The target was 6-carboxy-5,6,7,8-tetrahydropterin synthase from Lactobacillales.

Target sequence: MGEERQYHTYKIKSYVNASHAMRWEDGEGKEHNHTWEIVCEIHSLNDHMIIFNDLENTIKDILNSFAGKFLNTLPYFKDINPTVENVTVWLFDLISPALREEQAKLIRIEVSESPTRAYCISVRDDE

Starting nanobody (VHH), numbered sequentially along its chain: QLQLVESGGGLVQPGGSLRLSCEASGSVSAIALVAWYRQAPGKQRELVAWIFRLGRTLYADSVKGRFTISRDNAKNTVYLQMNSLRPEDTAIYYCAATTILRSQLGEHWGKGTPVTVSS

A model of the two together, with the target as the first chain:
């Protein structure tokens, strides 16, 4: 008879304004401003009690570093189109290690540039 | 005061190998990612490779399979192993770091290390 395990997570929604433009072989498209919604699902490591304000401040510190900016001007996006998919990968790589310093694991991130669509990255348990 | 110092450049024959090093000192805890760029004479500076804090890597298509970016956290050093070098890899190679500290995004560059691939 197996034991049922509970998996407890925190979910934090954050918003940031930033603009981007798509690039094609024949030029760069028109700059579009969005309110980006970033939803982070977070697991506490080693049963450590997490204070929501600490997690929120960690995430906001990262988002505020590019708030109001044209993403195409950031070093990462000079050679990479700032699609919602690529922005999601970029944010995962920035937020995940910052949360690790708070003894928390980012297990899912969802990024939306519009209210109806999101791109998501999830990591498996035990990794 | 983050400082980046590249080393390991030089003259090498086509098909040869070099390993570049980028040693970071100062405010190293603020580094979110490190990249190698290169600039050939008369060309724009271009991305070669990225390495993120958790170790995820990205490579330009022109170097994929030939170059490997890695790091040694104990030495605060990022490496670029360059194999199967071609004359078109000739450039000044720059190490760059993106930092995030107190909601401030920063960009820091080394002085560069030249690489020449020639017979």
């Amino acid at each position: 008879m197996g034991e049922e395990r509970q998996y407890h997570t925190y979910k934090i929604k954050s918003y940031v304004n930033a603009s981007h433009a798509m690039r094609w072989e024949d030029g760069e498209g028109k700059e579009h401003n969005h309110t980006w919604e970033i939803v982070c699902e977070i697991h506490s490591l080693n049963d450590h009690m997490i204070i929501f304000n600490d997690l929120e401040n960690t995430i906001k510190d990262i988002l505020n570093s590019f708030a109001g900016k044209f993403l195409n001007t950031l070093p990462y996006f000079k050679d990479i189109n700032p699609t919602v998919e690529n922005v999601t990968v970029w944010l995962f790589d920035l937020i995940s290690p910052a949360l690790r310093e708070e003894q928390a694991k980012l297990i899912r991130i969802e990024v939306s540039e519009s209210p109806t669509r999101a791109y998501c990255i999830s990591v498996r348990d035990d990794e | 005061q983050l400082q980046l110092v590249e080393s390991g450049g030089g003259l090498v024959q086509p098909g040869g190998s070099l390993r570049l090093s980028c040693e970071a000192s100062g405010s190293v805890s603020a580094i979110a990612l490190v990249a190698w760029y290169r600039q050939a004479p008369g060309k724009q500076r271009e991305l070669v490779a990225w390495i993120f804090r958790l170790g995820r890597t990205l490579y330009a298509d022109s170097v994929k399979g030939r170059f490997t970016i890695s790091r040694d956290n104990a030495k605060n050093t990022v490496y670029l192993q360059m194999n199967s070098l071609r004359p078109e890899d000739t450039a000044i190679y720059y190490c760059a770091a993106t930092t995030i500290l107190r909601s401030q995004l920063g960009e820091h560059w080394g002085k560069g290390t030249p690489v020449t691939v020639s017979s």

Every structure and every effect reported here was computed by a predictive model, not measured.

The first design made the change A32V in the binder's CDR1. The starting nanobody could not be placed reliably on the target, so Ala32 had no contacts to describe. With A32V, the modelled complex seemed more tightly bound. Val32 rested against Leu94 in a target helix, which suggested that its larger, branched side chain reached a hydrophobic surface that alanine covered poorly. This design became the template, the best design so far and the one on which further changes were made.

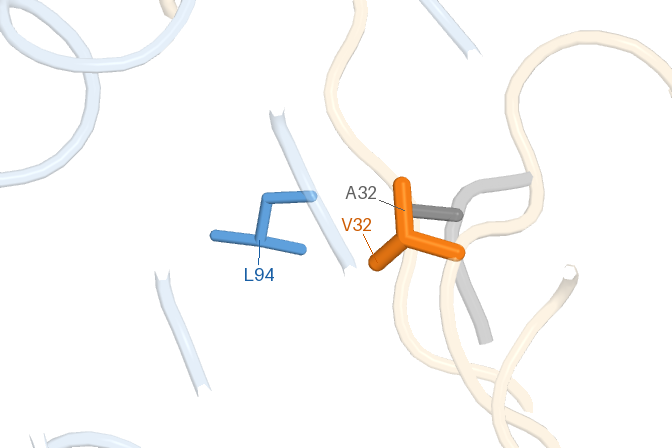
A32V beside target Leu94, with the old side chain in gray, the new one in orange and the target's residues in blue. Here and below, any dashes link polar atoms that lie close in one sampled model; the discussion ignores those that don't recur across predictions.

In CDR3, S103Y replaced a serine that hydrogen-bonded to the target's Asp61 and lay against its Asn64. Following S103Y, predicted binding to the target was greatly reduced. The binder no longer had a dependable position. Tyrosine also carries a hydroxyl, but at the far end of a large ring, so it probably could not reproduce serine's close approach to the helix. The template kept Ser103.

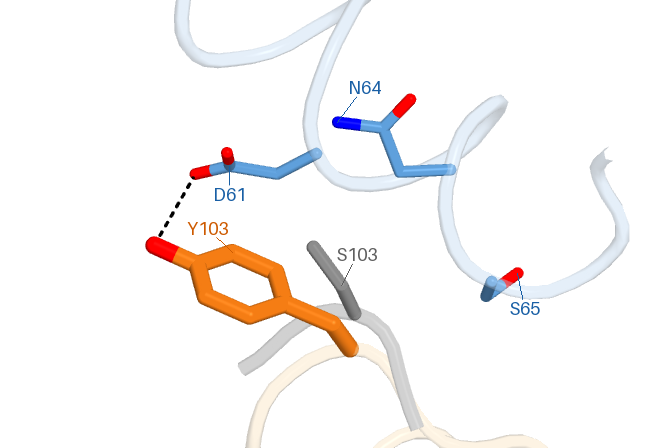
S103Y with target residues Asp61, Asn64 and Ser65.

The change R53I in CDR2 removed an arginine that touched target Pro97 and formed a salt bridge with target Glu101. When the binder was modified through R53I, its predicted affinity fell. Its placement became too uncertain to assign contacts to Ile53. Isoleucine cannot pair with a carboxylate, and this particular template may have relied on that pairing to hold its position. Arg53 stayed in the template.

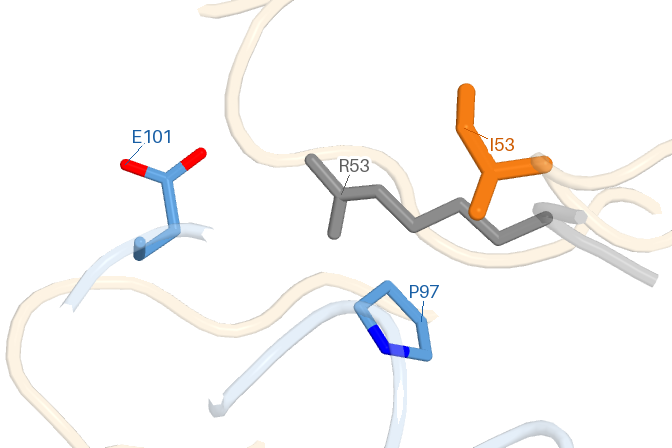
R53I with target residues Pro97 and Glu101.

Next door, F52H altered a phenylalanine that sat against the target's Tyr76, Trp90 and Asp93. In the prediction, the F52H mutant looked like a large step backward. No reliable binding arrangement emerged. Histidine keeps a flat ring but is smaller and more polar, which likely made it a poor partner for the two aromatic target residues. Phe52 was retained.

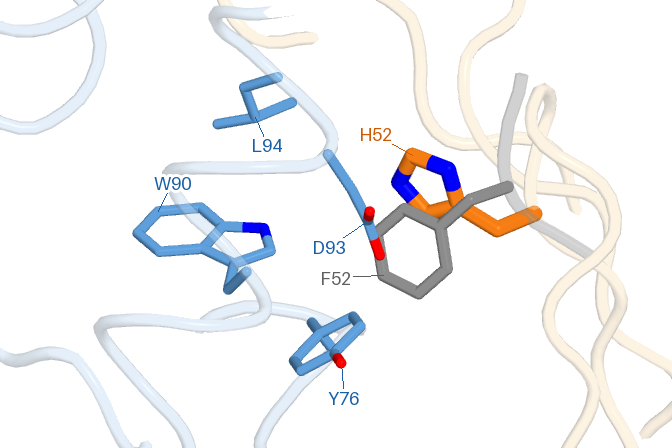
F52H among target residues Tyr76, Trp90, Asp93 and Leu94.

The design carrying I100W changed a CDR3 isoleucine that contacted target Ile62, Ser65 and Leu94. With I100W in place, the binder was predicted to underperform the template by a wide margin. Where the tryptophan would sit remained unclear. Isoleucine had fitted between two helical stretches of the target, and a rigid double ring was probably too bulky for that space despite being hydrophobic. The change was dropped.

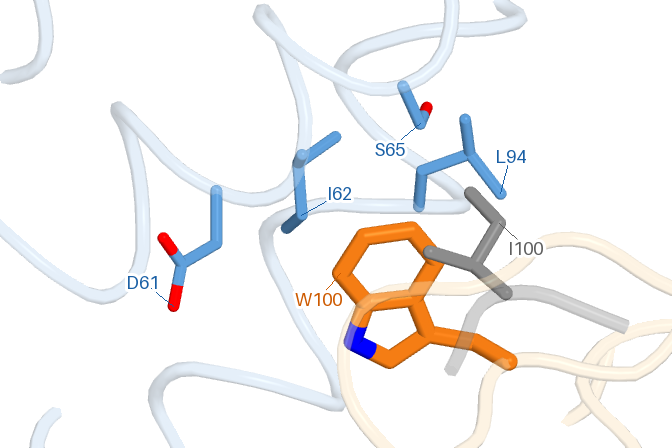
I100W among target residues Asp61, Ile62, Ser65 and Leu94.

Back in CDR2, R56T replaced an arginine that lay along target Val89 and Asp93 and formed a salt bridge with the latter. With R56T, the modelled complex seemed much more loosely bound, and it had no trustworthy geometry. Threonine is short and neutral, so it presumably gave up both the charge pairing and the reach of arginine's long chain. The template was unchanged.

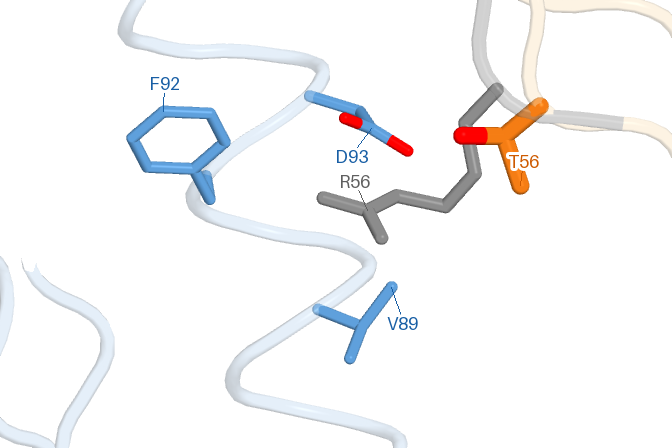
R56T with target residues Val89, Phe92 and Asp93.

R56Y put a large aromatic side chain in place of the same arginine, the partner of target Val89 and Asp93. Following R56Y, computed binding was sharply reduced. The tyrosine's contacts could not be established. Its size and hydroxyl apparently did not substitute for a flexible, positively charged side chain next to an aspartate, and the change was set aside.

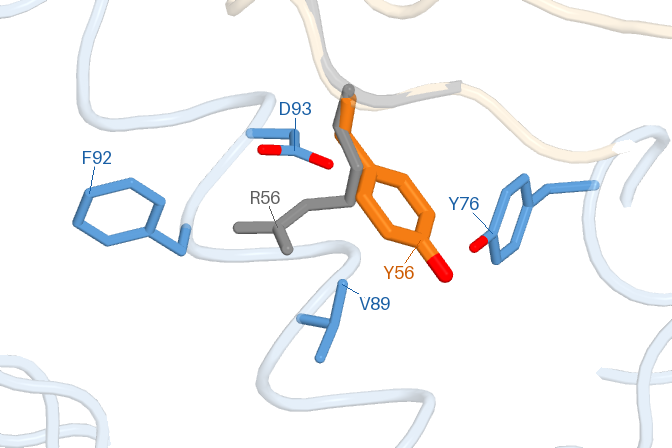
R56Y laid onto the template's pose, with target residues Tyr76, Val89, Phe92 and Asp93.

L54Y exchanged a CDR2 leucine that leaned on target Pro97. Modified through L54Y, the binder lost predicted affinity. Tyr54 still leaned on Pro97, so the contacts did not explain the decline. A compact aliphatic side chain may simply have suited this spot better than a longer ring with a polar tip. The template kept Leu54.

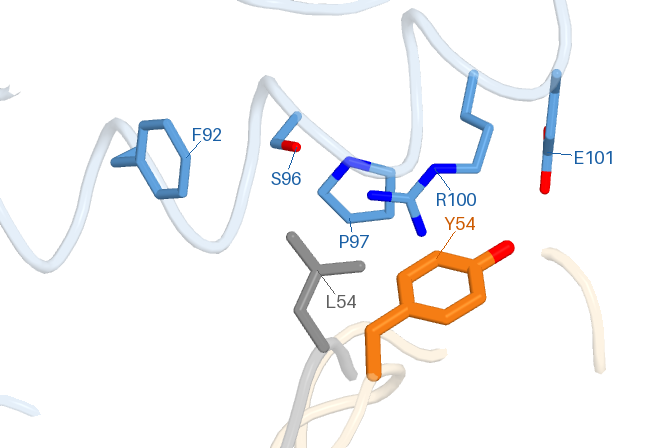
L54Y with target residues Phe92, Ser96, Pro97, Arg100 and Glu101.

In CDR3, E107T shortened a glutamate that rested on Pro75 in a target loop. As modelled, the E107T mutant looked like a step backward. Thr107 only grazed Pro75. Glutamate's methylene groups can lie against a proline ring, and the shorter threonine probably could not reach as well, though the loss of charge may also have mattered. Glu107 was retained.

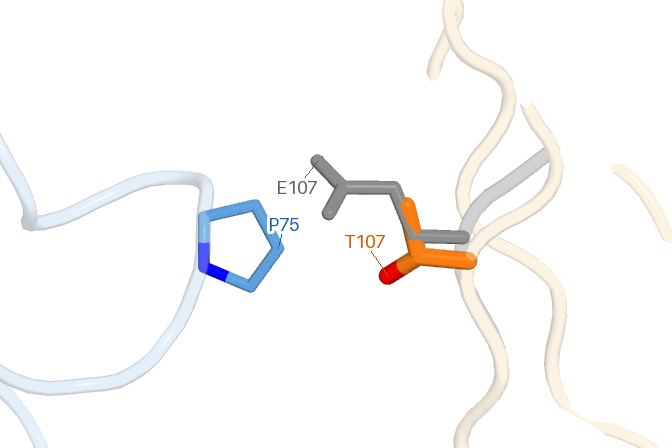
E107T beside target Pro75.

The change L105Q swapped a CDR3 leucine in contact with target Ser65 for a polar residue of similar size. With L105Q in place, the binder was predicted to fall far short of the template. It found no well-defined position on the target. Since the size changed little, the likelier cause was the loss of leucine's branched, nonpolar surface, as an amide is costly to shield from water without a hydrogen-bond partner. Leu105 stayed.

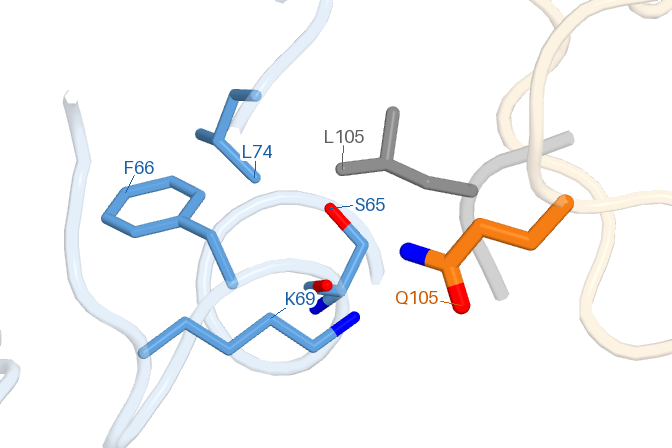
L105Q laid onto the template's pose, with target residues Ser65, Phe66, Lys69 and Leu74.

E107S returned to the glutamate that rested on target Pro75, this time substituting serine. With E107S, the computed complex seemed far more loosely bound. Unlike the threonine variant, this one could not be positioned with confidence. Serine offers even less carbon surface than threonine, which fitted the idea that this template benefited from reaching the proline. The change was not kept.

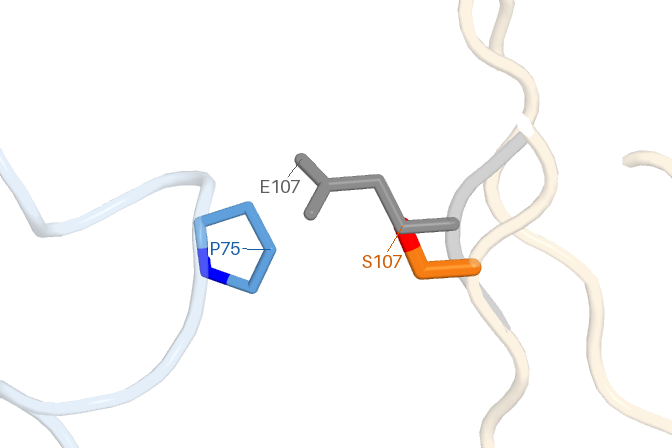
E107S beside target Pro75.

R56N placed a neutral amide where the binder's arginine had touched target Val89 and paired with target Asp93. Following R56N, predicted binding was strongly reduced, and the arrangement of the two proteins was uncertain. Asparagine can donate hydrogen bonds to a carboxylate, but it probably lacked the length and charge needed here. The template kept its arginine.

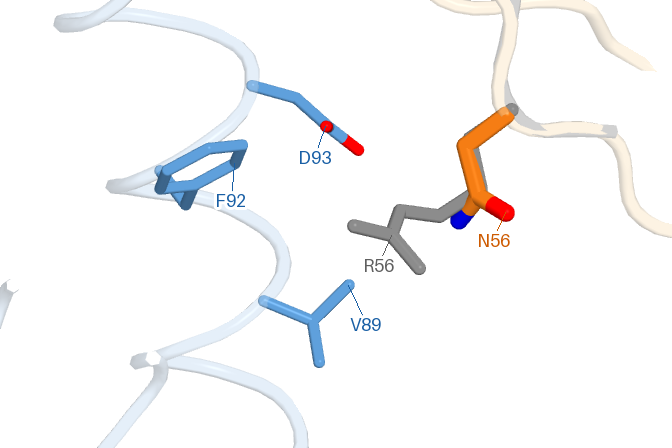
R56N laid onto the template's pose, with target residues Val89, Phe92 and Asp93.

S103G removed the serine side chain from the CDR3 position that hydrogen-bonded to target Asp61 and touched target Asn64. Once the binder was modified through S103G, its expected affinity fell. Gly103 used its backbone to hydrogen-bond to Asp61 and to the backbone of target Ser65, but it no longer touched Asn64. Those bonds apparently did not make up for the missing side chain or for a more flexible loop. Glycine cost less than tyrosine had, consistent with a tight space, and Ser103 was retained.

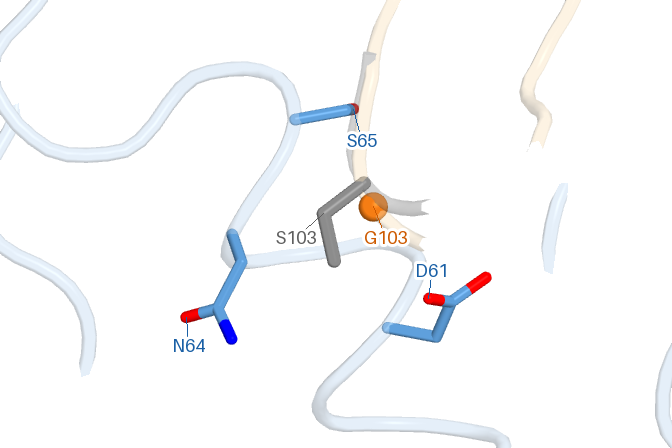
S103G with target residues Asp61, Asn64 and Ser65.

E107W introduced a much larger residue in place of the glutamate beside target Pro75. The E107W mutant looked like a major setback in the prediction, with no dependable contacts to inspect. Tryptophan often stacks well on proline, but extra surface was evidently not enough. Together with the threonine and serine results, this suggested that glutamate's slender reach, its charge or its effect on the loop's shape mattered. Glu107 remained.

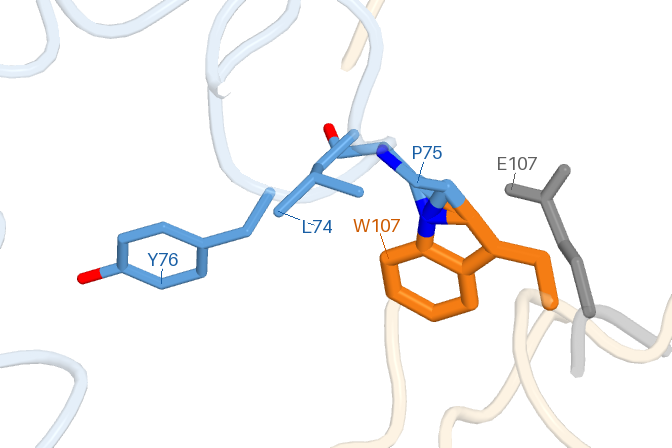
E107W with target residues Leu74, Pro75 and Tyr76.

R56A trimmed the arginine that met target Val89 and Asp93 down to a methyl group. With R56A in place, the modelled binder did far worse than the template and lacked a settled position. Alanine is unlikely to cause a clash, so the result pointed to the loss of something arginine supplied. Threonine, tyrosine, asparagine and alanine all lack its positive charge, making the salt bridge the most plausible common factor. The change was discarded.

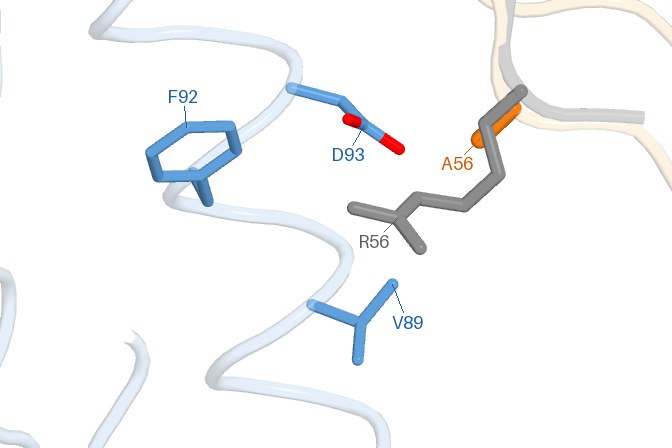
R56A laid onto the template's pose, with target residues Val89, Phe92 and Asp93.

Q104L changed a CDR3 glutamine that only brushed target Ser65. With Q104L, the predicted complex seemed much more loosely bound, and the binder could not be placed reliably. So faint an original contact did not explain so large an effect. Glutamine may have supported the loop's shape or suited a position exposed to water. The template kept Gln104.

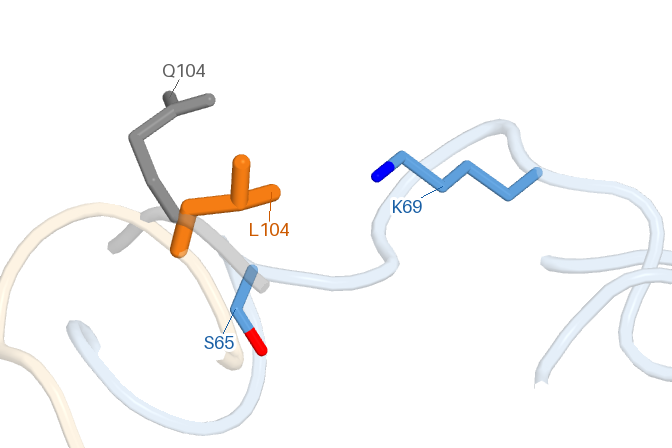
Q104L with target residues Ser65 and Lys69.

In CDR2, L58H replaced a leucine that scarcely reached Ile80 in a target loop. Following L58H, predicted binding to the target was greatly enhanced. His58 hydrogen-bonded to target Asp79 and lay against both Asp79 and Ile80. Its ring probably suited this mixed patch by offering a polar nitrogen to the aspartate and a flat surface to the isoleucine.

Contacts also shifted elsewhere. The binder's Phe52 gained contact with target Leu94, and its Leu105 with target Lys69, while its Ser103 and Glu107 drew away from target Asn64 and Pro75, respectively. The benefit may therefore have included a resettling of the whole interface. This design, carrying A32V and L58H, became the template.

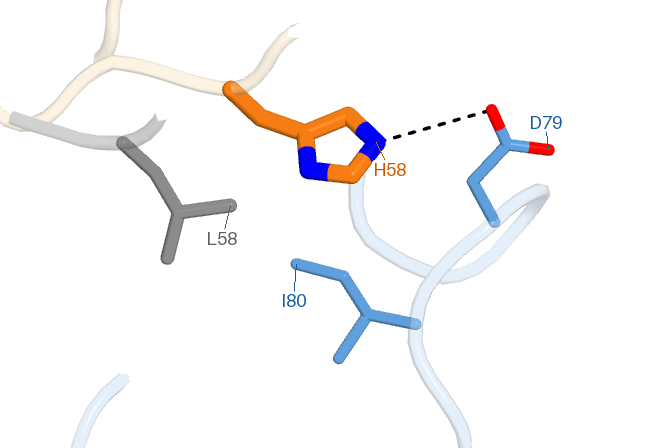
L58H with target residues Asp79 and Ile80.

R53I was then made on this template, in which Arg53 touched target Pro97 but showed no salt bridge with target Glu101. When the binder was modified through R53I, its predicted affinity rose. Ile53 kept the contact with Pro97, and the binder's Leu33 gained one with target Pro75. With no salt bridge to sacrifice, and with His58 perhaps steadying the interface, a compact hydrophobic side chain likely suited the proline better. The same change had lowered predicted affinity before L58H, so its effect depended on the rest of the binder. R53I was carried forward.

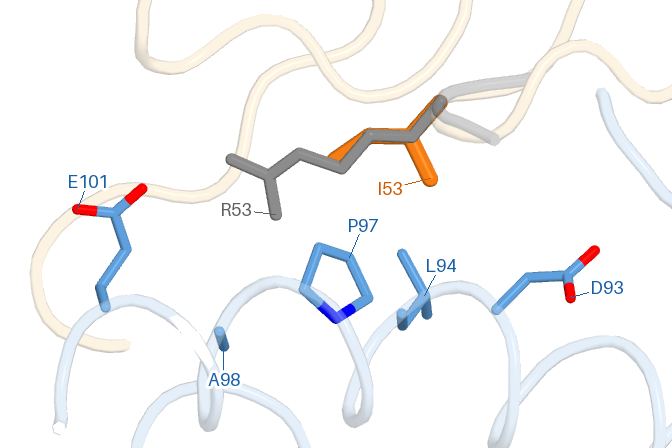
R53I with target residues Asp93, Leu94, Pro97, Ala98 and Glu101.

The best design of the series combined A32V, R53I and L58H. It ranked far above the starting nanobody in predicted binding, and its interface was modelled with confidence.

Final sequence: QLQLVESGGGLVQPGGSLRLSCEASGSVSAIVLVAWYRQAPGKQRELVAWIFILGRTHYADSVKGRFTISRDNAKNTVYLQMNSLRPEDTAIYYCAATTILRSQLGEHWGKGTPVTVSS

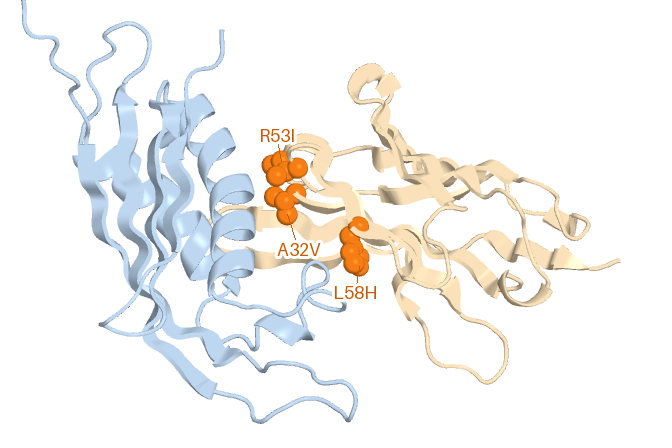
The whole final complex, with the target in pale blue, the binder in pale orange and the side chains that differ from the start as orange spheres.

Taken together, the predictions favored a binder that covered the target's helical surface around Trp90, Leu94 and Pro97 with well-fitted hydrophobic side chains. In the binder, that meant valine at 32 and isoleucine at 100 against Leu94, phenylalanine at 52 against Tyr76, Trp90, Asp93 and Leu94, and leucine at 54 against Pro97. Isoleucine at 53 also suited Pro97, but was favored only once His58 was present. The binder's Leu33 and Trp50 added contacts with the target loop around Tyr76, although neither was varied.

Around this core, the predictions favored polar partners for the target's aspartates: a long, positive Arg56 for Asp93, a hydrogen-bonding His58 for Asp79 and a small Ser103 for Asp61. They also favored a nonpolar Leu105 beside target Ser65 and Lys69. The binder's Gln104 and Glu107 were preferred to every replacement tried, although the final contacts did not show why, and both were varied only before L58H.

The changes to avoid, according to the predictions, were neutral residues at binder position 56, large aromatic rings at 54, 100, 103 or 107, more polar side chains at 52 or 105, and shorter ones at 103 or 107.